Interviewer: The target is a thioredoxin domain-containing protein from Bacteria candidate phyla: MLLFFYGEECPHCHRMMPLLDRLEAEHSVKFQRLETWHNAENARKLKEYDPGGEKCGGVPFFFNINTQAFVCGEVAYEDLLPLIGDAEEADA

The starting antibody Fv is: VH: QVQLQQSDAELVKPGASVKISCKASGYTFKMNYMHWVKQKPEQGLEWIGYIYTADGETKYNEKFKGKATLTADKSSSTAYMQLNSLTSEDSAVYFCKMPSSTYWGQGTTLTVSS VL: DIVMTQSQKFMSTSLGNRVSVTCKASQNIGSYLAWFQQKPGQSPKTLIYSASSRASGVPDRFTGSGSGTDFTLTINNVQSEDLAEYFCQQYYTDSYTFGGGTKLEIK

Structure prediction before any mutation:
């Protein structure tokens, strides 16, 4: 299960969305995209997977539930690749 | 819930500089935006700019370039706005706001008087 | 910059009534619009984001509608605590702008 936590008003998050679209297409994977700045349920999930903000402490935040791999902030396309290791076999 | 606590009101002379602080508590400050907004009673709200705390990226309203400088200290969860070359036109209430927070900071009243 | 226009600077109503505050964008901003409430002597707080989504803890008598260029904040069953100024804001661009505000008086 692959998660992307973002904010509606987050410029860094929106700049990552084209890269995420490309990753999904090229590697046949799917991210759940969870808006956290105005959605209380998704904000609770963010705190569950990043308790105390010890991983990223904000958005954009990319997370693989199965492997616990994560990526923080705006990064290059290649830096997203470690996220999709075991996940590409799970449900792509 | 994130709470934003701003520094106390300032009374300063024209030509001076001031540094207003905004401390965030609750969710971590490592990778978030802090926005600053100016309010004068008859002029409404003006967006000054933001700082993104992860990389220090700033974006300014063109009207405030050269007037405002935004910084942040992640270790203390505090954002700062320095206002330079103060004039009476800078007298206002200044708010900080994180987009993820329903509530803004309480506001800092700046009075520029000779 | 995207200009946000609130043509109604002042509005007056009675308890229990329904009021609508309008906001117009100078260009299509999709649904990237927020509404804020500022009660007298207080800091603003977020009421609505994404044009129509209520922020946490906001009563359901507040509703947002519209997309593109024309937006409306509707307050049903107006209460005495709704005495405030209401602002729209676009966040379609990184150079955010606010509407001029609408002050609501309750008689």
């Amino acid at each position: 299960m692959l998660l992307f936590f973002y904010g509606e008003e987050c410029p860094h998050c929106h700049r990552m969305m084209p890269l995420l679209d490309r990753l999904e297409a090229e590697h046949s994977v799917k991210f759940q995209r969870l808006e956290t700045w105005h959605n209380a349920e998704n904000a609770r999930k963010l705190k569950e997977y990043d308790p105390g903000g010890e991983k990223c402490g904000g958005v954009p935040f990319f997370f693989n539930i199965n492997t616990q791999a994560f990526v923080c902030g705006e990064v290059a396309y290649e830096d997203l690749l470690p996220l999709i290791g075991d996940a590409e076999e799970a449900d792509a | 819930q994130v709470q934003l606590q701003q520094s106390d009101a300032e009374l300063v002379k024209p030509g001076a500089s001031v540094k207003i602080s905004c401390k965030a508590s609750g969710y971590t400050f490592k990778m978030n935006y802090m926005h600053w907004v100016k309010q004068k009673p008859e002029q409404g709200l003006e967006w000054i700019g933001y700082i993104y705390t992860a990389d220090g990226e700033t974006k300014y309203n063109e009207k405030f370039k050269g007037k405002a400088t935004l910084t942040a200290d992640k270790s203390s969860s505090t954002a700062y706005m320095q206002l330079n070359s103060l004039t009476s036109e800078d007298s206002a209430v200044y708010f900080c706001k994180m987009p993820s927070s329903t509530y803004w900071g309480q506001g800092t009243t700046l009075t520029v008087s000779s | 910059d995207i200009v946000m226009t609130q043509s109604q600077k002042f509005m007056s109503t009675s308890l229990g009534n329904r009021v609508s505050v309008t906001c117009k964008a100078s260009q299509n901003i999709g649904s990237y619009l927020a509404w804020f409430q500022q009660k007298p002597g207080q800091s603003p707080k977020t009421l609505i984001y994404s044009a129509s989504s209520r922020a946490s803890g906001v009563p359901d008598r507040f509703t947002g509608s519209g997309s593109g260029t024309d937006f409306t904040l509707t307050i049903n069953n107006v209460q005495s605590e709704d005495l405030a100024e209401y602002f729209c804001q676009q966040y379609y661009t990184d150079s955010y702008t606010f509407g001029g505000g609408t002050k609501l008086e309750i008689k």

Designer: Every structure and outcome here comes from computation, with nothing measured experimentally.

Interviewer: With the heavy chain (HC) and light chain (LC) each numbered sequentially, what does HC K30Y do?

Designer: HC Lys30, in CDR-H1, hydrogen-bonds to the backbone of target Gly53 and rests against Gly57. Computed binding goes down relative to the starting design, which remains our reference, the best so far. Tyrosine keeps the Gly57 contact but loses the hydrogen bond, probably because a rigid ring cannot reach the backbone as flexible lysine does.

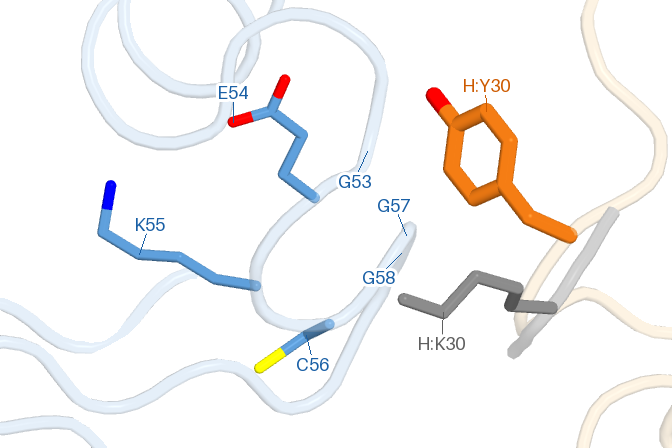
HC K30Y near target Gly53 and Gly57, with the old side chain gray, the new one orange and target residues blue. These views use one predicted model apiece and draw its polar contacts as dashes; the text counts only contacts that most of the models share.

Interviewer: What about HC M31I, next door?

Designer: HC Met31 lies against target Cys56, Gly58, Val59, Pro60, Cys72 and Gly73, and shares a backbone hydrogen bond with Gly57. The replacement is expected to hurt and is dropped. Isoleucine touches only Gly57 and Gly58, and HC Tyr27 loses contact with target Lys47. A shorter, branched side chain seems unable to span these target loops.

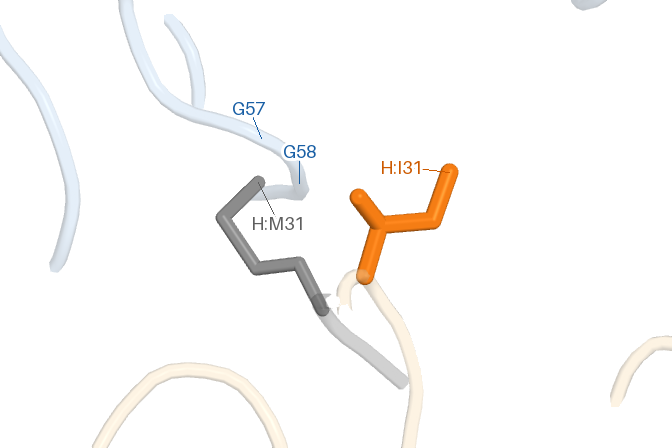
HC M31I beside target Gly57 and Gly58, with the old binder overlaid on the new pose.

Interviewer: How does HC M31N fare together with HC P99M?

Designer: HC Met31 has those same loop contacts, while HC Pro99, in CDR-H3, meets target Glu9 and Trp37. Computed binding goes down, so neither is kept. Asparagine hydrogen-bonds to the target Cys56 backbone but packs against only Gly57 and Gly58. Methionine retains proline's partners. Elsewhere, LC Tyr91 gains target His14 and HC Tyr27 loses target Lys47. Reduced packing at HC position 31 may contribute, but this design cannot separate the two replacements.

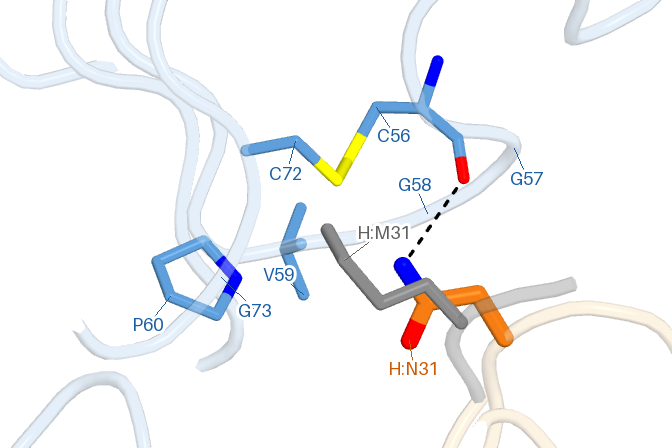
HC M31N with target Cys56 through Pro60, Cys72 and Gly73.

Interviewer: What happens with HC Y52V?

Designer: HC Tyr52, in CDR-H2, leans on target His12 and hydrogen-bonds to the Val59 backbone. This is expected to hurt badly, and the reference stands. The new complex cannot be placed reliably, so its contacts are unknown. Valine has neither the ring nor the hydroxyl, and presumably cannot bridge those two parts of the target.

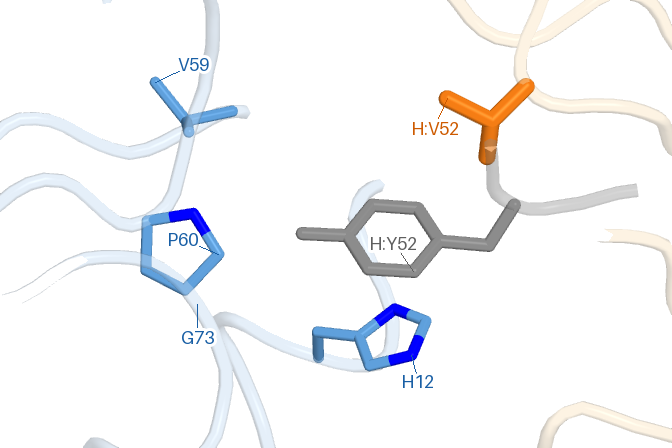
HC Y52V with target His12, Val59, Pro60 and Gly73.

Interviewer: And an aromatic replacement, HC M31F?

Designer: HC Met31 spans the target loop around Gly58 and the stretch at Cys72. With phenylalanine, computed binding goes down, so methionine stays. The ring touches target Cys56, Gly58, Cys72 and Gly73, but packing against Val59 and Pro60 disappears, and the backbone hydrogen bond moves from Gly57 to Val59. HC Pro99 also loses target Glu9. Bulk apparently does not substitute for flexibility here.

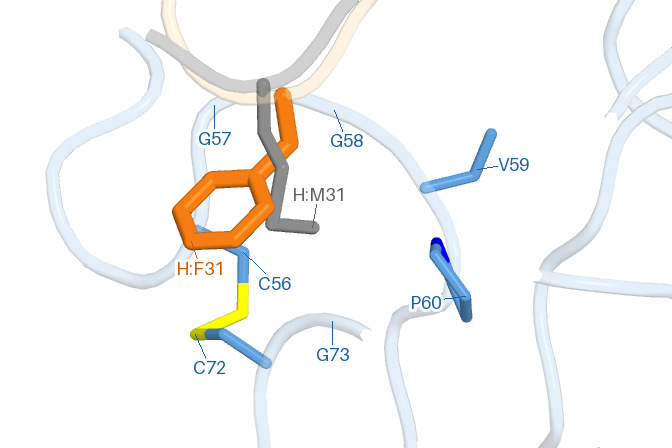
HC M31F among target Cys56 through Pro60, Cys72 and Gly73.

Interviewer: What about HC M31R?

Designer: Again, HC Met31 supplies broad packing and a backbone bond to target Gly57. Computed binding goes up, and this design becomes the reference. Arginine keeps that bond, lies against target Cys56, Gly58, Val59 and Cys72, and adds a hydrogen bond to the Cys56 backbone. HC Tyr27 now touches target Gly52, and HC Lys30 bonds to that glycine's backbone. The likely advantage is a long, flexible stem that packs much like methionine, ending in a group that can donate hydrogen bonds.

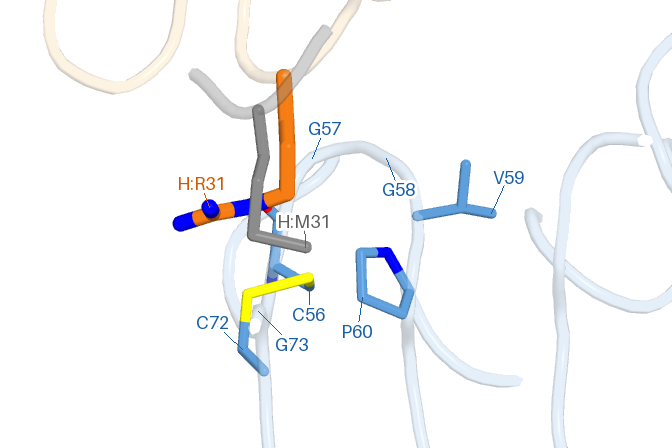
HC M31R among target Cys56 through Pro60, Cys72 and Gly73.

Interviewer: On the other chain, what does LC Y49A do?

Designer: LC Tyr49 is a framework residue resting against target His38. Computed binding is essentially unchanged, and the reference keeps tyrosine. Alanine still touches His38, which suggests that the large ring adds little there.

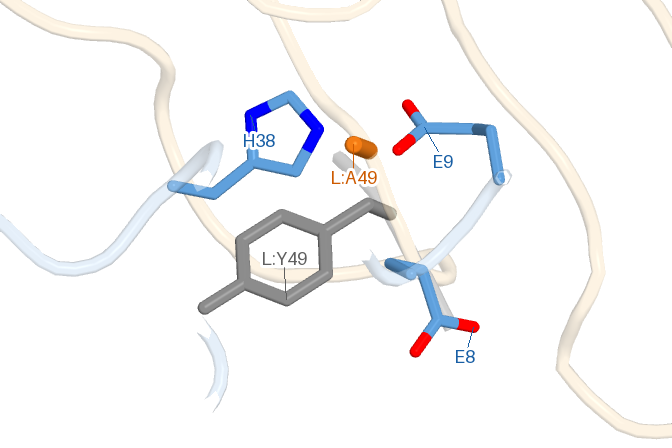
LC Y49A with target Glu8, Glu9 and His38.

Interviewer: How about HC P99L with HC S100N?

Designer: Both original CDR-H3 residues contact target Trp37, and HC Pro99 also meets Glu9. Together the replacements are expected to hurt greatly, so both are discarded. Leucine and asparagine keep the same partners, but HC Tyr27 loses target Lys47 and Gly52. Larger side chains or the loss of proline's rigidity might shift the fit, though neither replacement can be singled out.

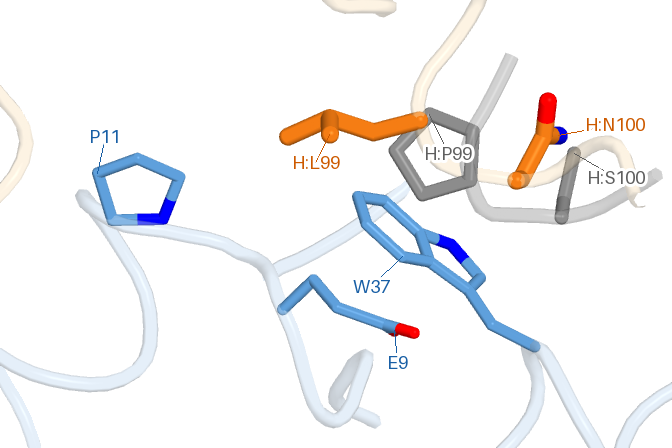
HC P99L and HC S100N with target Glu9, Pro11 and Trp37.

Interviewer: What follows from HC Y27T plus HC R31H?

Designer: HC Tyr27 covers target Lys47, Gly52 and Gly53, while HC Arg31 engages Cys56 through Val59 and Cys72. Computed binding goes down sharply, leaving the reference as it is. Threonine makes no lasting contact. Histidine bonds to the target Cys56 and Gly57 backbones but misses Val59 and Cys72, and HC Lys30 loses its bond to target Gly52. Shorter reach at either position could be responsible.

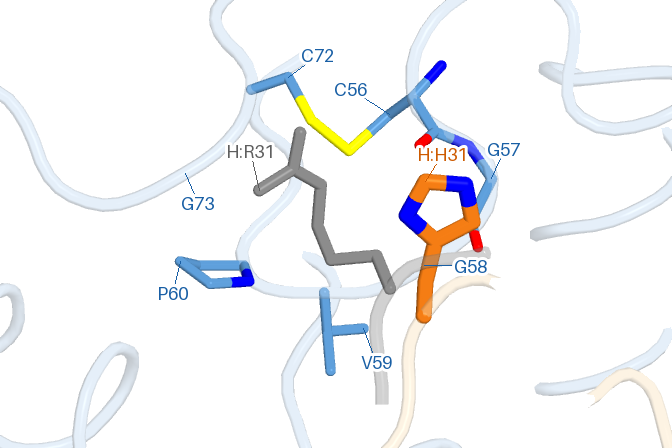
HC R31H among target Cys56 through Pro60, Cys72 and Gly73.

Interviewer: What does LC A55S do?

Designer: LC Ala55, in CDR-L2, has no consistent contact with the target. The replacement is expected to make little difference and is not adopted. Serine only grazes target His38, perhaps too lightly to matter.

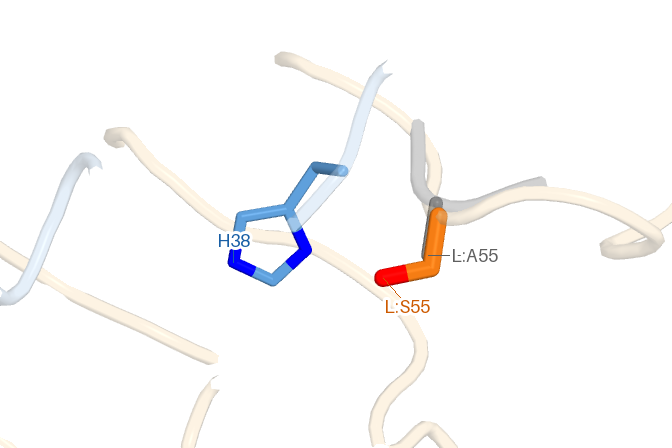
LC A55S beside target His38.

Interviewer: And LC Y49A combined with LC A55S?

Designer: In the reference, LC Tyr49 touches target His38 and LC Ala55 has no regular partner. Computed binding goes up, so both replacements join HC M31R in the new reference. LC Ala49 keeps the His38 contact, while LC Ser55 makes no persistent one.

The contact changes lie on the other chain. HC Asp55 gains a hydrogen bond to target His12, and HC Glu57 settles against that histidine, though it also approaches the like-charged target Glu74. Meanwhile, HC Tyr27 loses target Lys47, HC Lys30 its bond to target Gly52, and HC Arg31 its backbone bond to target Gly57. Each replacement is about neutral alone, so the benefit belongs to the pair, possibly through a small shift in how the antibody sits.

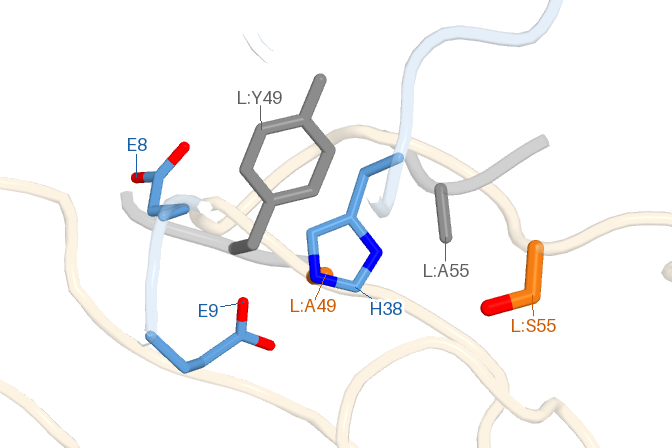
LC Y49A and LC A55S with target Glu8, Glu9 and His38.

Interviewer: What happens with LC Y92G?

Designer: LC Tyr92, in CDR-L3, has no stable target contact. The replacement is expected to help and is carried into the reference. Glycine has no such contact either, so the contacts do not explain the gain. An effect on the loop's shape is one possibility.

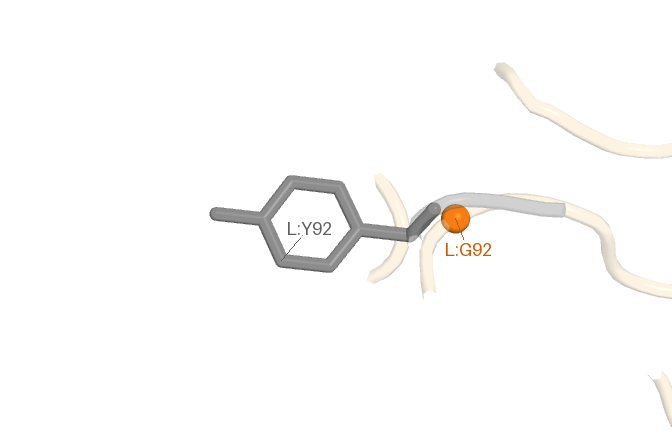
LC Y92G, with no target residue near enough to be drawn.

Interviewer: What about HC P99M on its own?

Designer: HC Pro99 still sits against target Glu9 and Trp37. Computed binding goes down a long way, so proline stays. Methionine touches both residues, but HC Arg31 stops packing against target Cys56, and HC Glu57 moves away from target Glu74. Proline restricts the backbone, so it may hold CDR-H3 in a shape that neither methionine nor leucine supports, even with the same partners.

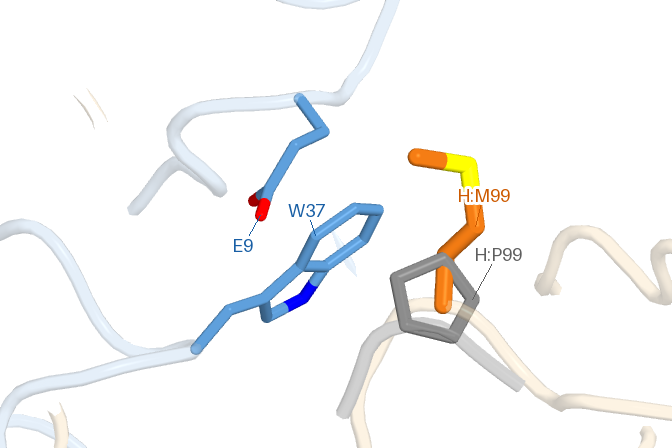
HC P99M beside target Glu9 and Trp37.

Interviewer: How does LC Y96N fare?

Designer: In the current reference, LC Tyr96 of CDR-L3 only brushes target Glu9 and Pro11. Replacing it is expected to hurt severely, and tyrosine is retained. Asparagine has no lasting target contact. HC Tyr27 regains target Lys47, HC Arg31 forms a backbone bond with target Val59, and HC Glu57 leaves target Glu74. Those changes hardly explain the loss. The ring may instead brace neighbouring loops where the two chains meet.

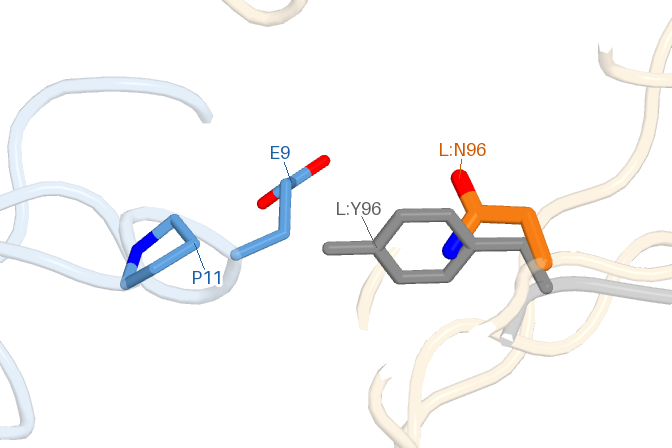
LC Y96N beside target Glu9 and Pro11.

Interviewer: And HC Y33F?

Designer: HC Tyr33, in CDR-H1, nestles against target Cys10, Pro11, His12 and Trp37, hydrogen-bonding to both the backbone and side chain of His12. Computed binding goes down steeply, and the reference holds. Phenylalanine preserves the packing but loses those bonds. HC Lys30 also loses target Cys56, while HC Arg31 and HC Tyr52 lose their packing and hydrogen bond, respectively, with target Val59. New contacts with target Lys47, Gly52 and His14 do not compensate. Since only a hydroxyl is removed, its bonds probably anchor the surrounding interface.

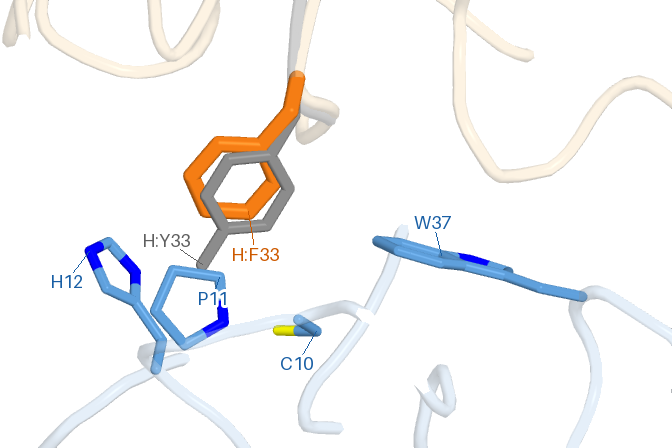
HC Y33F with target Cys10, Pro11, His12 and Trp37.

Interviewer: Which design is best overall?

Designer: It carries HC M31R, LC Y49A, LC A55S and LC Y92G. Its computed binding is far above the starting design's, and its interface is predicted with confidence. The sequence is: VH: QVQLQQSDAELVKPGASVKISCKASGYTFKRNYMHWVKQKPEQGLEWIGYIYTADGETKYNEKFKGKATLTADKSSSTAYMQLNSLTSEDSAVYFCKMPSSTYWGQGTTLTVSS VL: DIVMTQSQKFMSTSLGNRVSVTCKASQNIGSYLAWFQQKPGQSPKTLIASASSRSSGVPDRFTGSGSGTDFTLTINNVQSEDLAEYFCQQYGTDSYTFGGGTKLEIK

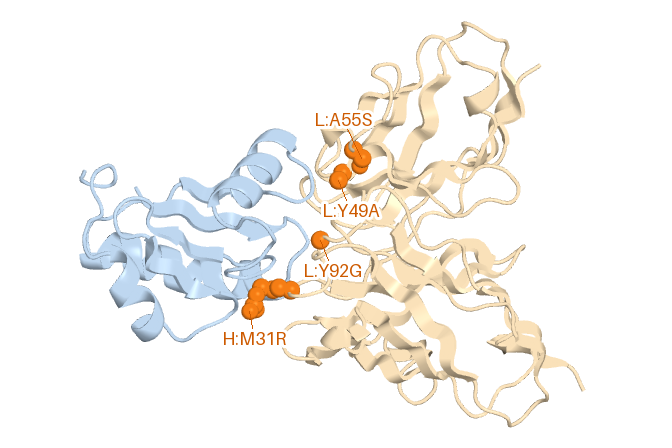
The whole final complex, with the target pale blue, the binder pale orange and side chains that differ from the start as orange spheres.

Interviewer: What does this target want from a binder?

Designer: Around target His12, the predictions favor tyrosines at HC positions 33 and 52, combining ring packing with hydrogen bonds. Nearby, HC Asp55 bonds to His12 and HC Glu57 forms a salt bridge with target Arg15, while LC Ser50 and LC Tyr91 bond to target Glu8, though no replacement tests those positions.

Along the target's glycine-rich loop, they favor long, flexible donors to the backbone, HC Lys30 and HC Arg31, with HC Tyr27 alongside. Against target Glu9 and Trp37, they favor proline at HC position 99. They also prefer LC Ala49 paired with LC Ser55, glycine at LC position 92, and keeping LC Tyr96 despite its faint contacts.

The predictions argue against short, branched or ring-shaped side chains at HC position 31, tyrosine at HC position 30, larger residues at HC position 99, and trimming HC Tyr33 or HC Tyr52.